The target is WD repeat-containing and planar cell polarity effector protein fritz homolog.

Target sequence: ALSGGQLGPGELLQQRLRCGQVDQALGILGAMEWSTMGTECYRALTSVTDYLLRLELDQTREAQLEAALGVFYVPPRPLSDSVVLEYRGPISKYARRFFHHLLRHQRFEKAFLLAVDIGARDLFMV

Starting antibody Fv, numbered sequentially along each chain: VH: EVQLQQSGAELVKPGSSVKISCKTSGDTFTDYDMNWVKQSHGKSLEWIGNIFTGFGFTRYNQKFKGKATLTVDKSSSTAYIQLNSLTSEDSAVYYCARPDRVFGRFSPWPLHYWGQGTTLTVSS VL: DIVMTQSPASLSASVGDTVTITCRASEFILNMLTWYQQKQGGSPQLLVYATNNLADAVPSRFSGSGSGTQFSLKINRLQPEDFGTYYCQHSYSDSAAFGGGTKLEIK

A model of the two together, with the target as the first chain:
Amino acid sequence: ALSGGQLGPGELLQQRLRCGQVDQALGILGAMEWSTMGTECYRALTSVTDYLLRLELDQTREAQLEAALGVFYVPPRPLSDSVVLEYRGPISKYARRFFHHLLRHQRFEKAFLLAVDIGARDLFMV
Amino acid sequence: EVQLQQSGAELVKPGSSVKISCKTSGDTFTDYDMNWVKQSHGKSLEWIGNIFTGFGFTRYNQKFKGKATLTVDKSSSTAYIQLNSLTSEDSAVYYCARPDRVFGRFSPWPLHYWGQGTTLTVSS
Amino acid sequence: DIVMTQSPASLSASVGDTVTITCRASEFILNMLTWYQQKQGGSPQLLVYATNNLADAVPSRFSGSGSGTQFSLKINRLQPEDFGTYYCQHSYSDSAAFGGGTKLEIK
């Protein structure tokens, strides 16, 4: 972190969110290492997604939610099995909220593809 | 061993339509989206759109809506692009390409496999 | 629509040089930036994905960096086989766009 020794990346991310600076918060989230900071990464991810899910969905927020959740679901380098097992359940709750927001805004094909990508086929039918 | 084999060069007249094929071998066709990319002489690559081969959902670059139609034939592991109302502006090399990652709701991942390209010439 | 601007449009350099190619997005794209190499007569080939991850078999003399809207591809100890055109591509949101390309010519 570059915040003068008192702030880690998670705390800096929260500051960016409090100021409405979602793109900057996403940048911090994308740079964080799950292998060494799993709990902090989880809290950062859920903070960004919760912030966005409390707002009305639009094209910008849809892209930001995709980017945030993608840090976990489609990381450039695979996350360890232990990280995935620990956080998949809690994170899926946010992905399911995103799915319902997509349905509410008539984004049906994207909602379907999201459910397939996260393995949540029960949102349609089994 | 994944290969994307495209149909051969096309020479067509303005106002006509053409359909270019892209056949997949060496992997499971329905697990990946198929992308189409246009490369005009002296110009950059343009993403035309993609099709989620197992589901048939499509996404198009706005510039190509109405010009291009993407389809698949699952039984032959073949994706198609149909280009309508051809003009000289449509003369280009057309590529199919796909990622090396199953599914793509969270944006298309990098295009790892590319076909050899199909040259389309629209000339009177 | 997110526009990708590459610079320079063309570049001449000698074997052994270090070169840097840049790519600028008109809007935030996080780290969702990919680099492709296209050699004359060939199809594009993946070089770097997610800003700084080298594709398989790509020499370590290639490296990517950047975030947000500003990205770079660096080639150290330029080799004759590095000749060709380089394209960046974003994959943020529902669409994808390529940069205009950078033609690298070896002296």
């Amino acid at each position: 972190a570059l915040s003068g020794g008192q702030l880690g990346p998670g705390e800096l991310l929260q500051q960016r969110l409090r100021c409405g600076q979602v793109d900057q918060a996403l940048g911090i989230l994308g740079a964080m290492e799950w292998s060494t900071m799993g709990t902090e990464c989880y809290r950062a991810l859920t903070s960004v997604t919760d912030y966005l899910l409390r707002l009305e969905l639009d094209q910008t927020r849809e892209a930001q939610l995709e980017a945030a959740l993608g840090v976990f679901y489609v990381p450039p380098r695979p996350l360890s099995d232990s990280v995935v097992l620990e956080y998949r359940g809690p994170i899926s709750k946010y992905a399911r909220r995103f799915f319902h927001h997509l349905l509410r805004h008539q984004r049906f094909e994207k909602a379907f593809l999201l459910a397939v990508d996260i393995g949540a086929r029960d949102l349609f039918m089994v | 061993e994944v290969q994307l084999q495209q149909s051969g060069a096309e020479l067509v007249k303005p106002g006509s339509s053409v359909k270019i094929s892209c056949k997949t071998s060496g992997d499971t066709f329905t697990d990946y989206d198929m992308n189409w990319v246009k490369q005009s002489h002296g110009k950059s690559l343009e993403w035309i759109g993609n099709i989620f081969t197992g589901f048939g959902f499509t996404r198009y670059n706005q510039k190509f809506k109405g010009k291009a139609t993407l389809t698949v034939d699952k039984s032959s592991s073949t994706a198609y692009i149909q280009l309508n109302s051809l003009t000289s502006e449509d003369s280009a090399v057309y590529y199919c390409a796909r990622p090396d990652r199953v599914f793509g709701r969270f944006s298309p991942w990098p295009l790892h496999y590319w076909g050899q390209g199909t040259t389309l010439t629209v000339s009177s | 629509d997110i526009v990708m601007t590459q610079s320079p449009a063309s570049l001449s350099a000698s074997v052994g040089d270090t070169v840097t190619i840049t790519c600028r997005a008109s809007e935030f794209i996080l780290n969702m930036l990919t680099w492709y190499q296209q050699k004359q007569g060939g199809s594009p080939q993946l070089l770097v994905y997610a800003t700084n991850n080298l594709a398989d078999a790509v020499p370590s003399r290639f490296s990517g960096s950047g975030s947000g809207t500003q990205f770079s591809l660096k080639i150290n100890r330029l080799q004759p086989e590095d000749f060709g055109t380089y394209y960046c591509q974003h994959s943020y949101s529902d669409s994808a766009a390529f940069g205009g390309g950078t033609k690298l010519e070896i002296k």

All complexes described here are computed models, and the binding outcomes drawn from them are predictions, not measurements.

## Mutant 1: heavy 106 and light 51

The first mutant changes heavy phenylalanine 106 to leucine and light threonine 51 to alanine. Heavy Phe106, in CDR-H3, rests against target Glu66, Tyr73, Val74, Leu114 and Asp117, while light Thr51 makes no consistent contact.

Predicted affinity rises, and the mutant becomes the current lead. Heavy Leu106 keeps those neighbors and adds target Leu69, whereas light Ala51 remains uninvolved. A branched side chain may suit this largely hydrophobic site, although neither substitution is tested alone.

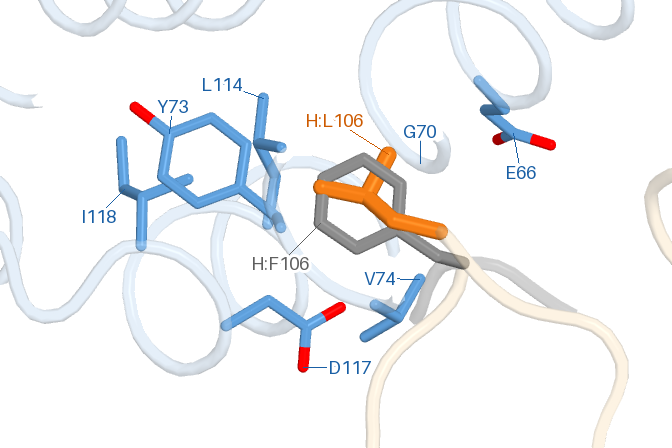
Heavy phenylalanine 106 to leucine near target Tyr73 and Leu114, with the old side chain gray, the new one orange and target residues blue. In every panel, a dashed line is a polar contact in that particular model; the text counts only contacts that most of the models share.

## Mutant 2: heavy 105

Heavy arginine 105 to leucine alters a CDR-H3 residue that lies against target Glu66, Lys110 and Leu113 and hydrogen-bonds through its backbone to target Asp117.

The calculation favors the substitution, which joins the current lead. Heavy Leu105 preserves these interactions, reaches target Phe98 and Leu114, and forms a backbone-to-backbone hydrogen bond with target Leu113. Light Ser93 also gains a hydrogen bond to target Glu66. Leucine probably fills this nonpolar pocket better while removing a positive charge from beside target Lys110.

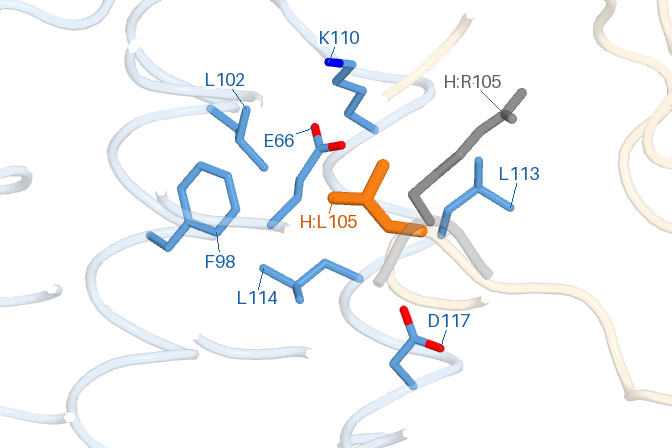
Heavy arginine 105 to leucine among target Phe98, Lys110, Leu113 and Leu114.

## Mutant 3: light 28

Light phenylalanine 28 to tyrosine adds a hydroxyl to a CDR-L1 ring that contacts target Asp23 and Leu26.

Predicted affinity falls sharply. Light Tyr28 touches only target Asp23, and light Ser93 loses its bond to target Glu66. The hydroxyl may shift the ring away from its nonpolar partner, though so large a penalty is only partly explained by the contacts.

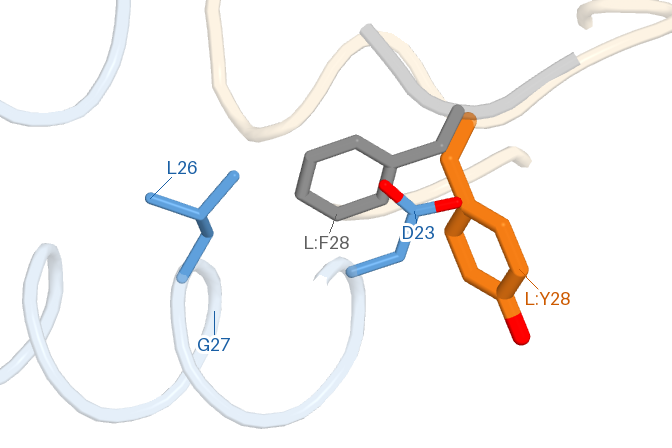
Light phenylalanine 28 to tyrosine beside target Asp23, Leu26 and Gly27.

## Mutant 4: heavy 57 and light 28

This mutant combines heavy phenylalanine 57 to serine with light phenylalanine 28 to leucine. In the current lead, heavy Phe57 of CDR-H2 covers target Glu109 and Leu113, and light Phe28 meets target Asp23 and Leu26.

The pair is strongly disfavored by the calculation. No reliable binding arrangement emerges, so new contacts cannot be assigned. Removing aromatic rings from separate parts of the interface plausibly leaves too little packing to hold the complex.

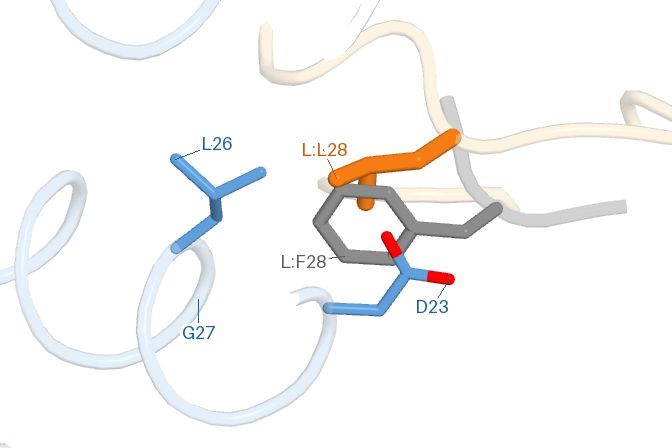
Light phenylalanine 28 to leucine, shown with target Asp23, Leu26 and Gly27.

## Mutant 5: heavy 57, light 28 and light 92

The substitutions are heavy phenylalanine 57 to isoleucine, light phenylalanine 28 to valine and light tyrosine 92 to alanine. The phenylalanines have the contacts just described, and light Tyr92, in CDR-L3, sits against target Ala63.

A large decrease in predicted affinity follows. Again the model cannot place the antibody with confidence. All the replacements are nonpolar, which suggests that hydrophobicity alone cannot make up for the lost rings.

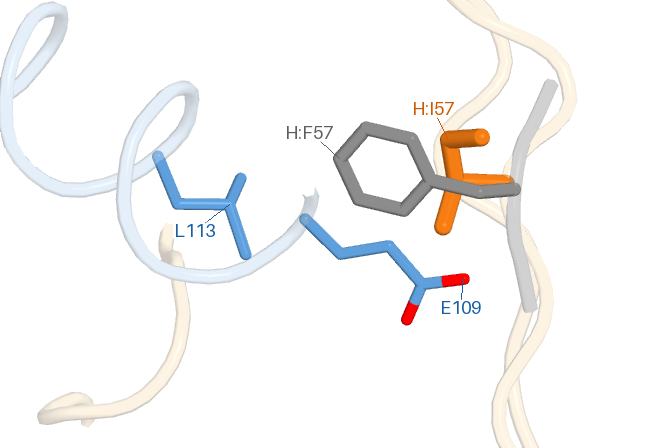
Heavy phenylalanine 57 to isoleucine near target Glu109 and Leu113, with the mutant superimposed on the earlier design's pose.

## Mutant 6: heavy 104 and light 28

Heavy glycine 104 to serine accompanies light phenylalanine 28 to glutamine. The CDR-H3 glycine only grazes target Leu113 and Asp117, while the phenylalanine contacts target Asp23 and Leu26.

Predicted affinity falls steeply. Heavy Ser104 hydrogen-bonds to target Asp117, and light Gln28 to the backbone of target Asp23. However, light 28 leaves target Leu26, heavy Leu105 loses its backbone bond with target Leu113, and light Asp94 approaches the like charges of target Glu62 and Glu66. The new hydrogen bonds apparently cannot repay these costs.

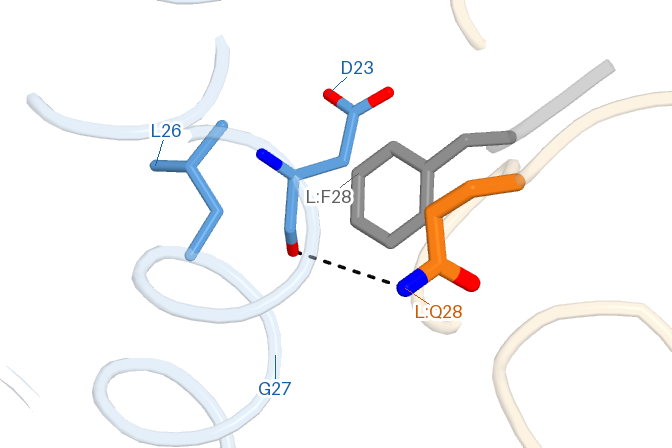
Light phenylalanine 28 to glutamine next to target Asp23, Leu26 and Gly27.

## Mutant 7: light 28

Light phenylalanine 28 to leucine now appears alone, replacing the ring that spans target Asp23 and Leu26.

The calculation disfavors it, though less severely than mutant 4, implying that heavy Ser57 adds to the penalty there. Light Leu28 retains only target Asp23, and the bond from light Ser93 to target Glu66 disappears. Leucine is probably too short to cover the same patch.

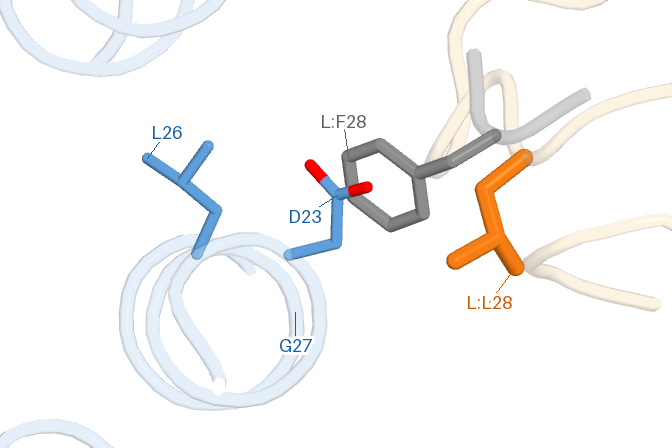
Light phenylalanine 28 to leucine alongside target Asp23, Leu26 and Gly27.

## Mutant 8: light 30 and 92

Light leucine 30 to isoleucine is paired with light tyrosine 92 to tryptophan. The original residues touch target Leu26 and Ala63, respectively.

Predicted affinity decreases. Both contacts survive, and light Trp92 extends to target Ala67, but light Phe28 loses target Leu26. Either the altered branching or the larger ring may displace that phenylalanine.

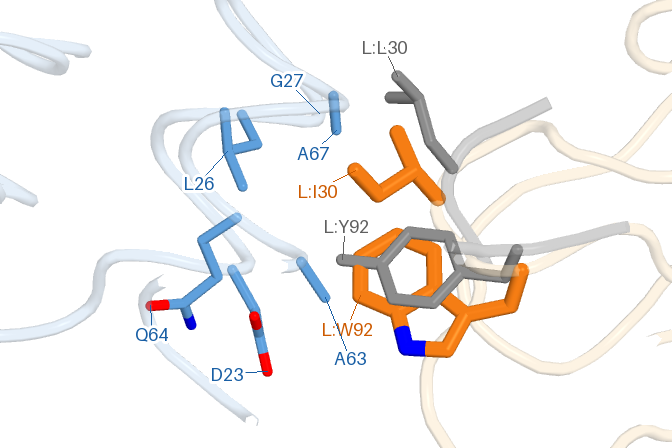
Light tyrosine 92 to tryptophan and leucine 30 to isoleucine near target Leu26, Ala63 and Ala67.

## Mutant 9: heavy 107, light 31 and light 32

This mutant carries heavy serine 107 to glycine, light asparagine 31 to tyrosine and light methionine 32 to tyrosine. Heavy Ser107 brushes target Val74 and Asp117. In CDR-L1, Asn31 has no stable partner and Met32 contacts target Ala67.

Predicted affinity increases, and all three substitutions enter the current lead. Light Tyr31 lies against target Gly30 and Pro76, and light Tyr92 gains target Ala67. Heavy Gly107 and light Tyr32 make only glancing contact, and some packing elsewhere is lost. Glycine and proline offer good surfaces for a flat ring, making light Tyr31 a plausible but unproven source of the gain.

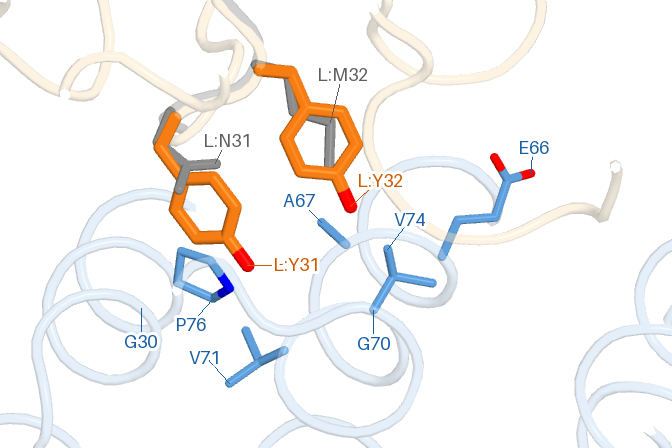
Light asparagine 31 to tyrosine and methionine 32 to tyrosine facing target Gly30, Ala67, Gly70 and Pro76.

## Mutant 10: heavy 101, light 28 and light 31

Heavy arginine 101 to asparagine joins light phenylalanine 28 to asparagine and light tyrosine 31 to histidine. The old residues contact, in turn, target Val74, target Asp23 and Leu26, and target Gly30 and Pro76.

The combination is heavily disfavored by the calculation. Heavy Asn101 disengages, light Asn28 scarcely reaches target Asp23, and light His31 keeps only target Pro76. Shorter side chains at every site likely surrender too much contact surface.

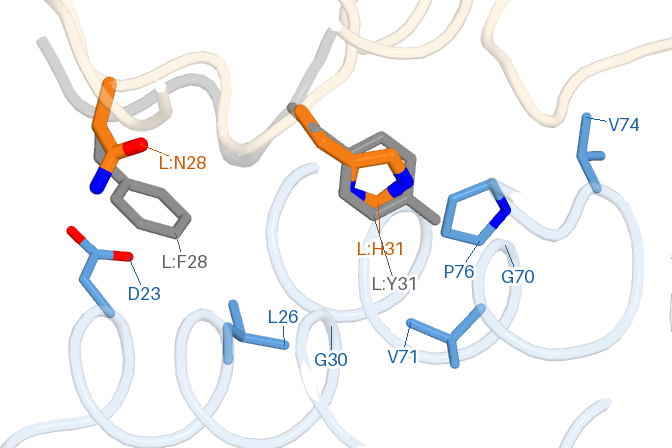
Light tyrosine 31 to histidine and phenylalanine 28 to asparagine near target Asp23, Leu26, Gly30 and Pro76.

## Mutant 11: heavy 102, 104 and 106

Within CDR-H3, the substitutions are valine 102 to lysine, glycine 104 to serine and leucine 106 to phenylalanine. Heavy Val102 has no lasting contact, Gly104 skims target Leu113 and Asp117, and Leu106 sits among target Glu66, Leu69, Tyr73, Leu114 and Asp117.

Predicted affinity is essentially unchanged, and the current lead stays. Heavy Lys102 finds no partner, Ser104 bonds to target Asp117, and Phe106 adds target Gly70 and Val74. The site seems able to hold either leucine or phenylalanine, although opposing effects could cancel.

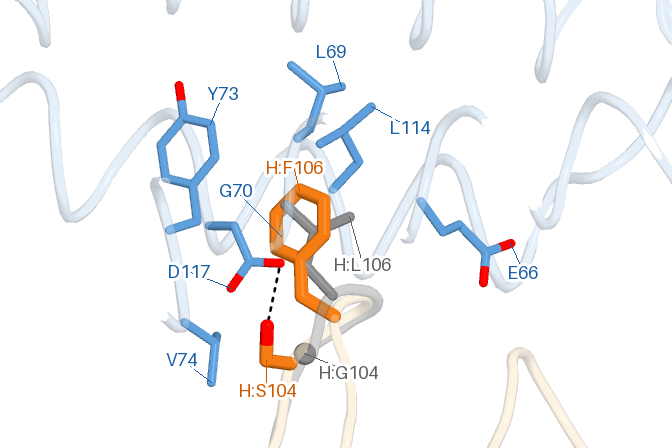
Heavy leucine 106 to phenylalanine and glycine 104 to serine beside target Leu69, Tyr73, Leu114 and Asp117.

## Mutant 12: light 30

Light leucine 30 to arginine introduces a charge where the current lead touches target Leu26.

Predicted affinity falls by a wide margin. Light Arg30 contacts target Ala67 instead and forms no salt bridge. Light Phe28 also loses target Leu26, and light Tyr31 loses target Gly30. The long, charged side chain probably disrupts the nonpolar packing across CDR-L1.

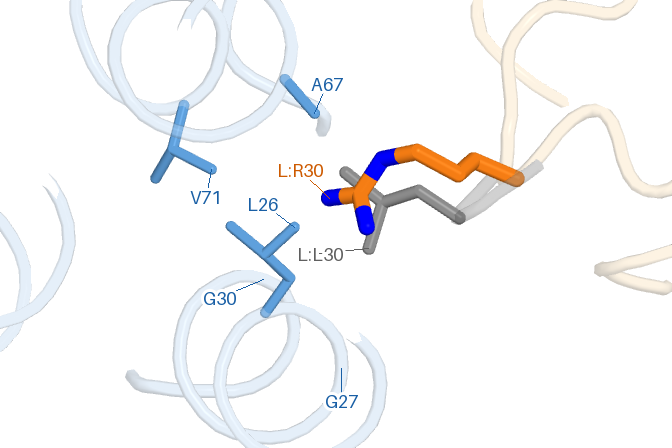
Light leucine 30 to arginine, shown with target Leu26, Gly30 and Ala67.

## Mutant 13: heavy 106, light 92 and light 93

Heavy leucine 106 to phenylalanine returns with light tyrosine 92 to leucine and light serine 93 to arginine. Heavy Leu106 occupies the site around target Leu69, Tyr73 and Leu114, and light Tyr92 covers target Ala63 and Ala67. Light Ser93 touches target Ala63 and hydrogen-bonds to target Glu66 and Lys110.

The calculation disfavors this mutant. Heavy Phe106 packs as in mutant 11, but light Leu92 loses target Ala63 and light Arg93 makes neither hydrogen bond. Because the phenylalanine appears tolerated in mutant 11, the CDR-L3 substitutions are the likelier cause.

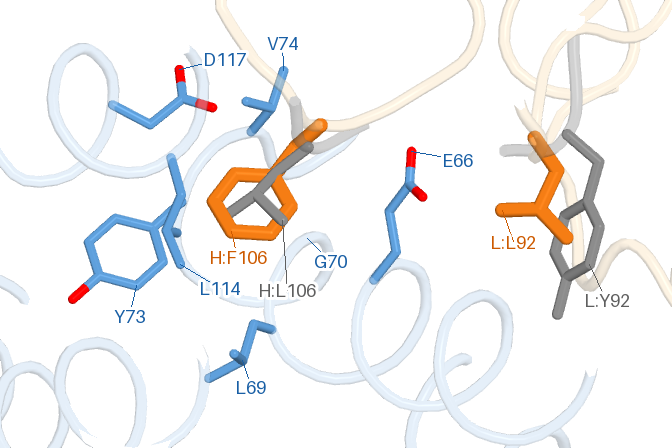
Heavy leucine 106 to phenylalanine and light tyrosine 92 to leucine, with target Glu66, Leu69, Tyr73 and Leu114.

## Mutant 14: heavy 52, heavy 57 and light 28

Heavy phenylalanine 52 to tryptophan is combined with heavy phenylalanine 57 to threonine and light phenylalanine 28 to tyrosine. The original rings meet, respectively, target Leu113, target Glu109 and Phe112, and target Asp23 and Leu26.

Predicted affinity decreases. Heavy Trp52 keeps target Leu113, but heavy Thr57 loses target Phe112. Light Tyr28 this time retains target Leu26 and hydrogen-bonds to the backbone of target Asp23 and Gly27, so its fit evidently depends on context. Light Ser93 loses its bonds to target Glu66 and Lys110, and light Asp94 nears target Glu62 and Glu66; these changes may outweigh the gains.

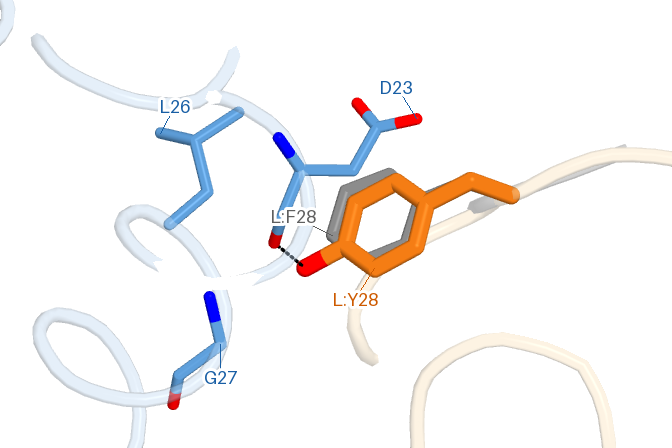
Light phenylalanine 28 to tyrosine adjacent to target Asp23, Leu26 and Gly27.

## What the predictions favor

Mutant 9 is the best design overall, with a confidently modeled interface and a predicted affinity far above that of the starting antibody. It carries heavy Leu105, Leu106 and Gly107 and light Tyr31, Tyr32 and Ala51.

Final sequence: VH: EVQLQQSGAELVKPGSSVKISCKTSGDTFTDYDMNWVKQSHGKSLEWIGNIFTGFGFTRYNQKFKGKATLTVDKSSSTAYIQLNSLTSEDSAVYYCARPDRVFGLLGPWPLHYWGQGTTLTVSS VL: DIVMTQSPASLSASVGDTVTITCRASEFILYYLTWYQQKQGGSPQLLVYAANNLADAVPSRFSGSGSGTQFSLKINRLQPEDFGTYYCQHSYSDSAAFGGGTKLEIK

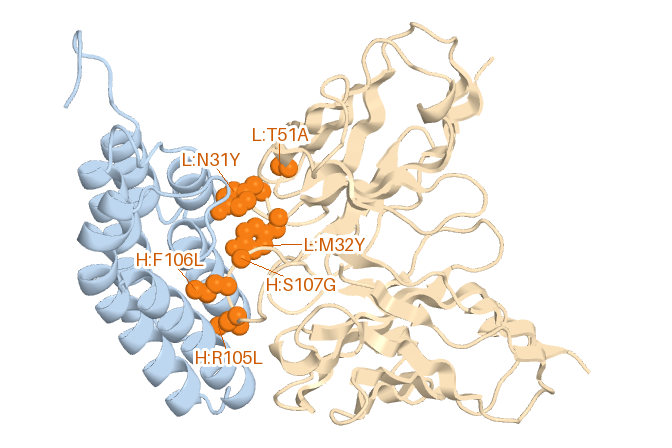
The whole final complex, with the target pale blue, the binder pale orange and side chains that differ from the start as orange spheres.

At the center, the predictions favor nonpolar side chains in CDR-H3: leucine at heavy 105, reaching target Phe98, Leu113 and Leu114, and leucine or possibly phenylalanine at heavy 106, against target Leu69 and Tyr73. Both residues also bond through their backbones to target Asp117.

Around this core, the favored design places aromatic rings at heavy 57 against target Phe112, at light 31 over target Gly30 and Pro76, and at light 92 over target Ala63 and Ala67, although none is tested alone. The clearest preferences on the light chain are for Phe28 and Leu30, which together cover target Leu26. Polar support comes from light Ser93, bonded to target Glu66 and Lys110, and from salt bridges joining light Asp94 to target Arg107 and Lys110 and heavy Arg59 to target Glu109.

The calculations argue against arginine at heavy 105 or light 30, smaller or more polar residues at light 28, removing several aromatic contacts at once, and trading nonpolar packing for added hydrogen bonds.